The target was a glycosyltransferase family 2 protein from Paenibacillus larvae, or possibly one domain of it.

Target sequence: MEHPLVSVVIPAYNRPHTLKIAIDSVLEQTYPNIEIIICDDSSNNEVQQMLEAAYLQSYPQIKYHKNEKNLFLENWHKCFGLASGEYINYLMDDDVFHKEKISKMLYFLTK

Starting antibody Fv, numbered sequentially along each chain: VH: EVQLVESGGGLVQPGGSLRLSCAASGFDINTYPVHWVRQAPGKGLEWVGWIYAGDDRTDYADSVKGRFTISADTSKNTAYLQMNSLRAEDTAVYYCARELGPLDYWGQGTLVTVSS VL: DIQMTQSPSSLSASVGDRVTITCRASQDIKKLLAWYQQKPGKAPKLLIYSASKLQSGVPSRFSGSGSGTDFTLTISSLQPEDFATYYCQQNTKTSITFGQGTKVEIK

Structure prediction before any mutation:
Amino acid sequence: MEHPLVSVVIPAYNRPHTLKIAIDSVLEQTYPNIEIIICDDSSNNEVQQMLEAAYLQSYPQIKYHKNEKNLFLENWHKCFGLASGEYINYLMDDDVFHKEKISKMLYFLTK
Amino acid sequence: EVQLVESGGGLVQPGGSLRLSCAASGFDINTYPVHWVRQAPGKGLEWVGWIYAGDDRTDYADSVKGRFTISADTSKNTAYLQMNSLRAEDTAVYYCARELGPLDYWGQGTLVTVSS
Amino acid sequence: DIQMTQSPSSLSASVGDRVTITCRASQDIKKLLAWYQQKPGKAPKLLIYSASKLQSGVPSRFSGSGSGTDFTLTISSLQPEDFATYYCQQNTKTSITFGQGTKVEIK
């Protein structure tokens, strides 16, 4: 497979704007075959509202799951279990990837 | 309850300066972007700029870049629009608005008139 | 910048009419479009986000559709309180721009 699927997993908690910045850093990757999995452990619906407005109808590679109750550490396990990519990366909802992060990772791993 | 209240509008001569305030309540301006949008009399809405106070990011429309500066005082939960080198075409009602996806809450606006 | 062109710039309609307003983007904005209602002397009010999602508290007679470059706001049965100016707005990662507005007046 020339470009295997890479999953980027983002656990989210109550930080809609930093999450937006994190998501955008993944969307700007030079590597083309990415799914983004967001597991939302937030205490209100504002992350969901932001995602519905800015991402979920426009970017089909983004998958969203909101927990019905706060899962804390179990949110990571849920997020990981939803990933379908051959390679899995995680990204904090207040962090970013450099544009070539995934391409360079795959180059290294496949040589 | 989310509210935004603009203040500081008034009459100013061309070339003058004015600072507008946007006092926010019901949310923390440190965690949501705040935008400035203006509307000249009888005209449409024009985006001016925004600030994300959490990491001091700003951006501006080309029409105001270099003349206007957006800042925030998070201890007062207030954003500011510093307007310098004012021109007649800057005459407008100035709104501030919160971003959560779209601009979901708006203030009522403050009028700035630039006239000799 | 991405230009947003609304059509028509104004229209006259009667209570009960079906009203359609269009908005065209100069390039693909996916579904990153919002609609606002503004009455004279008042701030704009969000009606629709993500092209078709209705904001809480907005009557169901309002609906939005479209993707890419062409978008539509529809009022299925115009009410007296709907006479206002309507703006579309795009919010892509690179810019925020508004359409020039569509004024809906009593016929």

All structures and binding outcomes described here came from computation, and none was measured.

Swapping heavy-chain Leu100 to Arg and light-chain Lys53 to Arg was predicted to weaken binding greatly relative to the starting design. Leu100, in CDR-H3, had rested against target Pro16, Glu46 and Gln49, and Lys53, in CDR-L2, against target Gln57. The mutant could not be placed reliably on the target. A long, charged arginine may have been a poor substitute for the snug leucine, even near a glutamate, but the swaps were not tested apart.

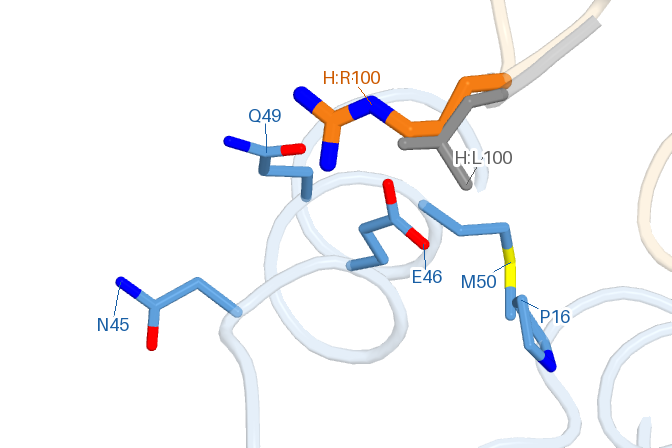
Heavy-chain Leu100 to Arg, laid onto the earlier pose near target Pro16, Glu46, Gln49 and Met50, with the old side chain gray, the new one orange and target residues blue. Dashes in these pictures mark polar contacts in a single prediction; the text follows the consensus of the predictions, so the two can differ.

With light-chain Ser52 to Asn, predicted binding was stronger. The serine, in CDR-L2, had only grazed target Gln57, whereas the asparagine formed a hydrogen bond with it. The longer amide side chain probably reached a partner that the short hydroxyl could not. Although a salt bridge between light-chain Lys93 and target Glu28 disappeared, this mutant became the best design so far.

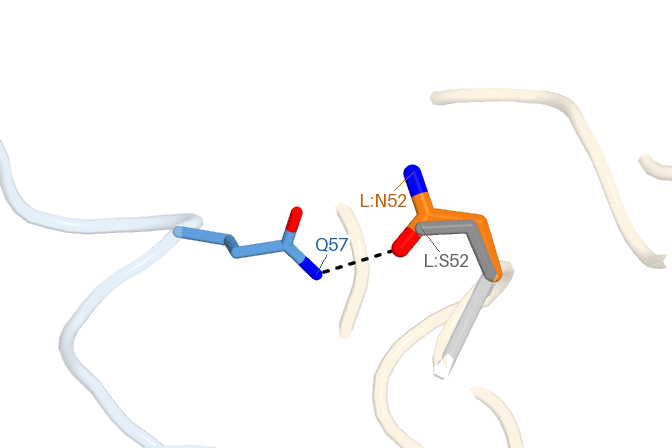
Light-chain Ser52 to Asn beside target Gln57.

The mutant combining heavy-chain Asp55 to Asn and Gly101 to Lys ranked far lower than the best design so far. Asp55, in CDR-H2, had brushed target Ile21, and Gly101, in CDR-H3, had lain just within reach of target Met50 and Ala53. No dependable pose emerged. Lysine may have brought too much bulk to a tight, nonpolar spot, although the loss of the aspartate's charge could also have mattered.

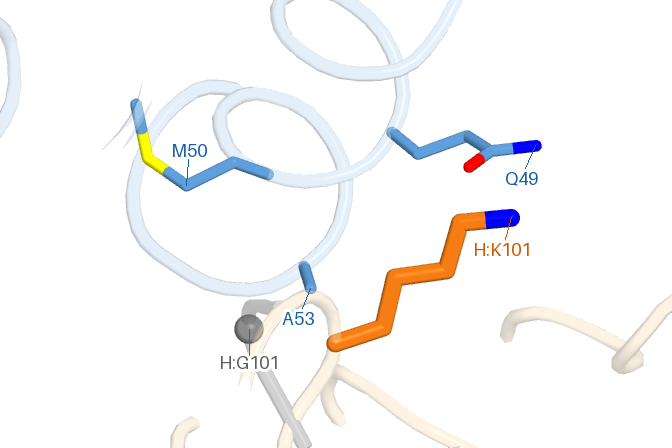
Heavy-chain Gly101 to Lys, laid onto the earlier pose near target Gln49, Met50 and Ala53.

Heavy-chain Gly101 to Trp, made alone, was predicted to weaken binding sharply. The glycine's faint contact with target Met50 and Ala53 gave way to an uncertain placement of the whole antibody. Since both a charged and an aromatic replacement had fared badly, the position probably lacked room for a large side chain, or the loop needed a backbone shape that glycine adopts most easily.

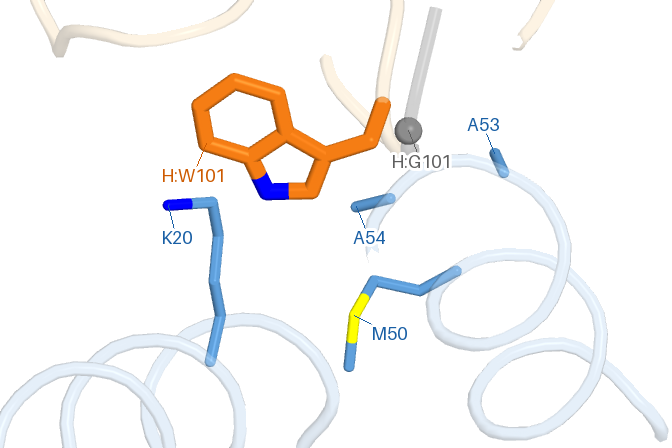
Heavy-chain Gly101 to Trp with target Lys20, Met50, Ala53 and Ala54.

Predicted binding was weaker after heavy-chain Glu99 to Asp and light-chain Ser50 to Val. Glu99, in CDR-H3, had made only marginal contact with target His17 and Lys20. Ser50, in CDR-L2, had been closely engaged: it packed against target Ala53, hydrogen-bonded to the backbone of target Glu52, and bonded to target Gln57 through both its side chain and its backbone. The mutant took a different pose, with Asp99 hydrogen-bonded to target Trp76 and His77 and Val50 against target Phe80. Valine has no hydroxyl to sustain the serine's side-chain bonds, which may have helped dislodge the antibody, though the effect of Asp99 could not be separated.

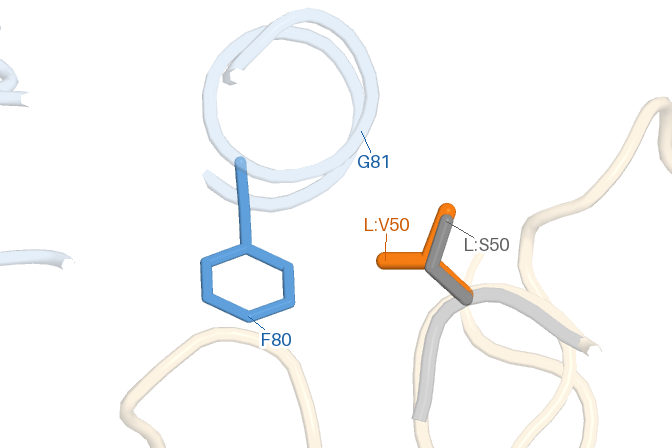
Light-chain Ser50 to Val near target Phe80 and Gly81, with the old binder laid onto the new pose.

Light-chain Ser50 to Lys, together with the reversion of light-chain Asn52 to Ser, ranked lower. The hydrogen bonds that these positions had made to target Glu52 and Gln57 were gone, and the antibody again shifted. Lys50 lay against target Phe80 and Gly81 and bonded to the backbone of target Ala83, while Ser52 found no stable partner. The reversion gave up an earlier gain, so the decline could not be assigned to lysine alone.

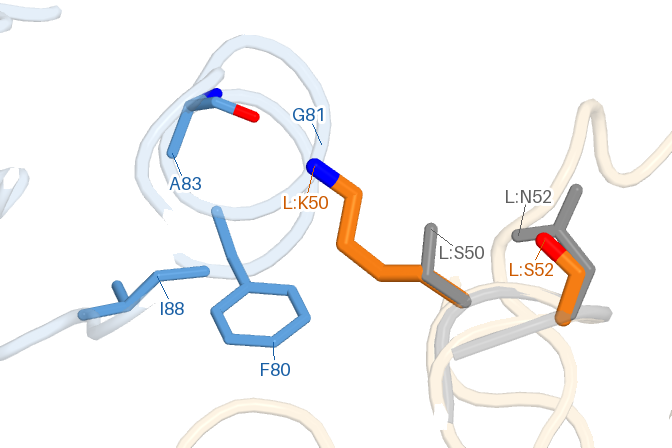
Light-chain Ser50 to Lys and Asn52 to Ser, with the old binder laid onto the new pose, near target Phe80, Gly81, Ala83 and Ile88.

For light-chain Ser50 to Glu on its own, predicted binding was much weaker. The serine's contacts with target Glu52, Ala53 and Gln57 were lost, with no convincing pose in their place. Nonpolar, positive and negative replacements had now all accompanied a loss of the original pose. The likeliest common explanation was that a small hydroxyl fitted close against this target helix in a way that none of the larger side chains could.

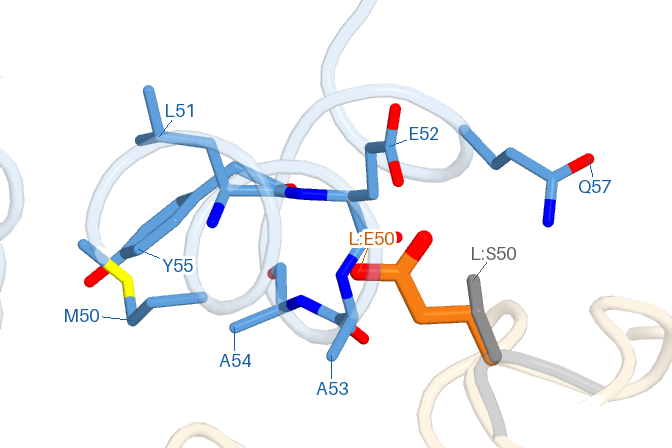
Light-chain Ser50 to Glu, laid onto the earlier pose near target Glu52, Ala53, Ala54 and Gln57.

Heavy-chain Tyr52 to Leu ranked far lower. Like the tyrosine, the leucine at this CDR-H2 position packed against target His17, although elsewhere light-chain Tyr49 lost its contact with target Glu52. These changes hardly explained so large a drop. A flat aromatic ring may have fitted the histidine better than a branched aliphatic group did.

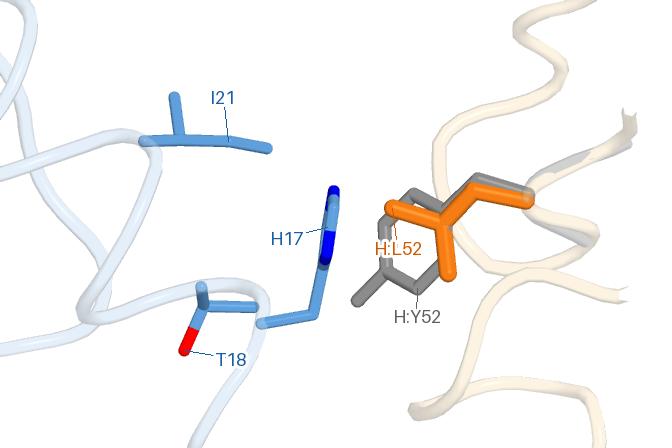
Heavy-chain Tyr52 to Leu with target His17, Thr18 and Ile21.

Pairing heavy-chain Tyr52 to Met with light-chain Asn52 to Ser was predicted to weaken binding severely. The tyrosine had lain against target His17 and the asparagine had bonded to target Gln57, but the mutant had no well-defined position on the target. Flexible methionine, like leucine, may have been unable to stand in for a ring, though the loss of the asparagine probably contributed too.

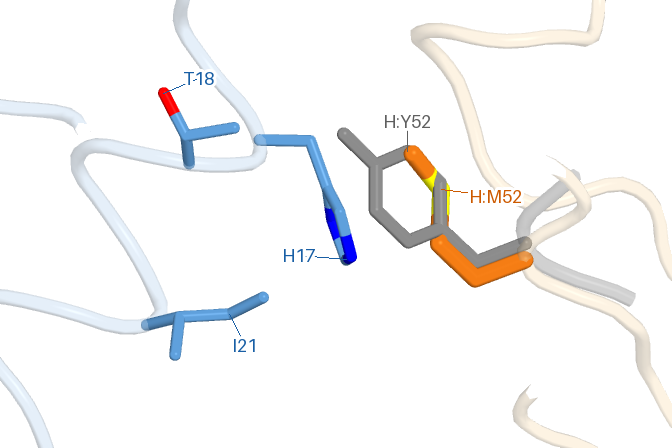
Heavy-chain Tyr52 to Met with target His17, Thr18 and Ile21.

The mutant carrying heavy-chain Tyr32 to Phe and Pro102 to Val ranked higher. In CDR-H1, Phe32 kept the tyrosine's packing against target Pro16 and Glu46 but, lacking the hydroxyl, lost its hydrogen bond to Glu46. The salt bridge from heavy-chain Arg98 to that glutamate also disappeared. In CDR-H3, Val102 packed against target Ala53, which the proline had only skimmed. Closer nonpolar contact, or a loop freed from proline's constraint, may have outweighed the lost polar bonds, but neither swap could be credited individually. Both were carried forward, joining light-chain Asn52 in the best design so far.

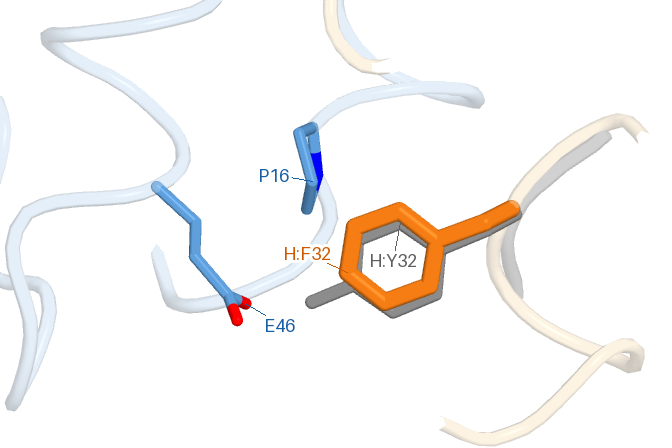
Heavy-chain Tyr32 to Phe with target Pro16 and Glu46.

Heavy-chain Tyr52 to Phe left predicted binding essentially unchanged and was not kept. In the best design so far, the tyrosine packed against target His17 and Ile21; phenylalanine retained these contacts and also met target Thr18. Set beside the leucine and methionine mutants, this suggested that the ring mattered and its hydroxyl was dispensable.

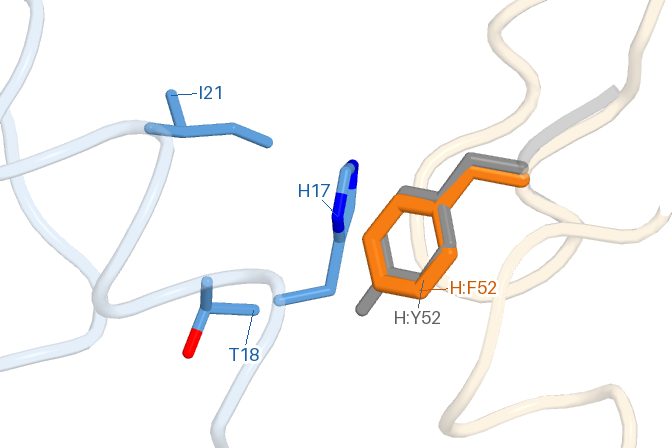
Heavy-chain Tyr52 to Phe with target His17, Thr18 and Ile21.

Light-chain Thr92 to Arg ranked about level with the best design so far. The threonine, in CDR-L3, had no consistent contact with the target, and even the much longer arginine only brushed target Tyr59. The position seemed too peripheral for extra length or charge to help, and threonine stayed.

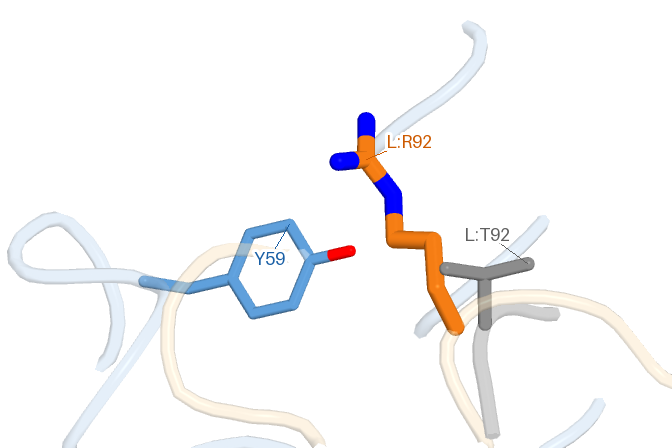
Light-chain Thr92 to Arg near target Tyr59.

Predicted binding was also much the same with heavy-chain Thr31 to Asp. Both the old and the new residue at this CDR-H1 position made only glancing contact with target His17. The added negative charge apparently found no useful partner, and the swap was set aside.

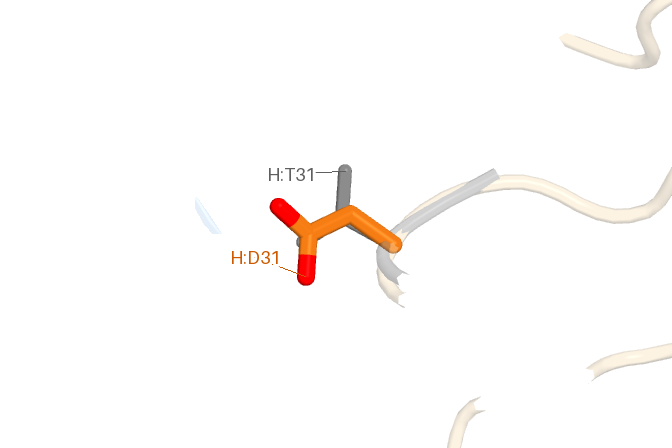
Heavy-chain Thr31 to Asp, with no target residue close enough to be drawn.

Heavy-chain Tyr52 to Phe combined with light-chain Ser95 to His made no appreciable difference to the ranking. The phenylalanine again added target Thr18 to the tyrosine's contacts with His17 and Ile21. Neither serine nor histidine at the CDR-L3 position engaged the target steadily. The result matched that of phenylalanine alone, and neither swap was retained.

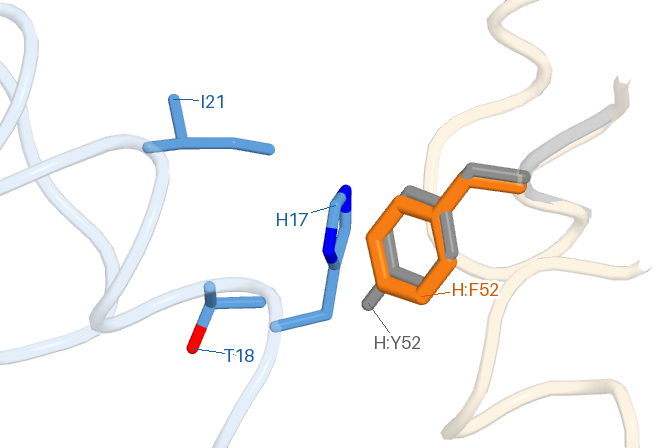
Heavy-chain Tyr52 to Phe with target His17, Thr18 and Ile21.

After light-chain Lys93 to Ser, predicted binding was about as strong as before. In the best design so far, this CDR-L3 lysine packed against target Asp24 and had regained its salt bridge with target Glu28, whereas the serine held no lasting contact. The bridge evidently contributed little, perhaps because water competes well for charges at the edge of an interface. Lysine remained in place.

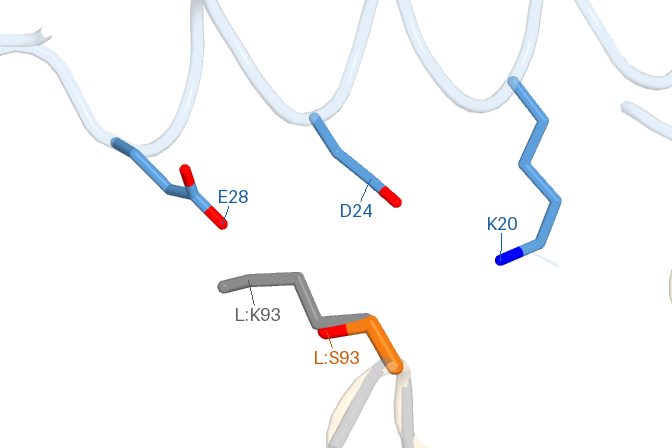
Light-chain Lys93 to Ser with target Lys20, Asp24 and Glu28.

The best design overall carried light-chain Ser52 to Asn with heavy-chain Tyr32 to Phe and Pro102 to Val. It ranked far higher than the starting design, and its interface was predicted with confidence.

Final sequence: VH: EVQLVESGGGLVQPGGSLRLSCAASGFDINTFPVHWVRQAPGKGLEWVGWIYAGDDRTDYADSVKGRFTISADTSKNTAYLQMNSLRAEDTAVYYCARELGVLDYWGQGTLVTVSS VL: DIQMTQSPSSLSASVGDRVTITCRASQDIKKLLAWYQQKPGKAPKLLIYSANKLQSGVPSRFSGSGSGTDFTLTISSLQPEDFATYYCQQNTKTSITFGQGTKVEIK

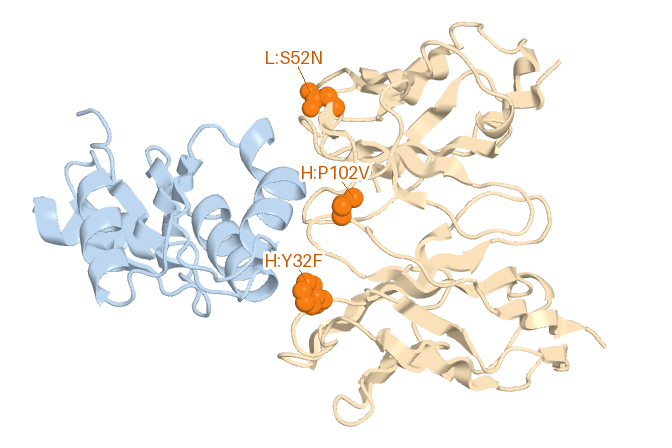
The whole final complex, with the target pale blue, the binder pale orange and the side chains that differ from the start as orange spheres.

The predictions favored a binder that lay across two helical stretches of the target, Pro16 to Glu28 and Glu46 to Ser58. On the heavy chain, they favored an aromatic ring at position 52 against target His17 and Ile21, and compact nonpolar packing nearby: Pro33 on target His17, Phe32 and Leu100 around target Pro16 and Glu46, and Val102 on target Ala53, with glycine kept at 101. On the light chain, they favored neutral hydrogen-bonding side chains facing target Gln57, specifically a small serine at 50 and an asparagine at 52. Light-chain Lys30, Lys31, Leu32, Tyr49 and Lys53 completed the cover over target Glu52 to Tyr59, though none was varied alone.

The predictions disfavored bulk at heavy-chain 101, larger side chains at light-chain 50 and loss of the ring at heavy-chain 52, and less certainly arginine at heavy-chain 100 or light-chain 53. They gave little reward for added charge at the rim or for salt bridges to target Glu28 and Glu46, favoring instead close fit and well-placed hydrogen bonds.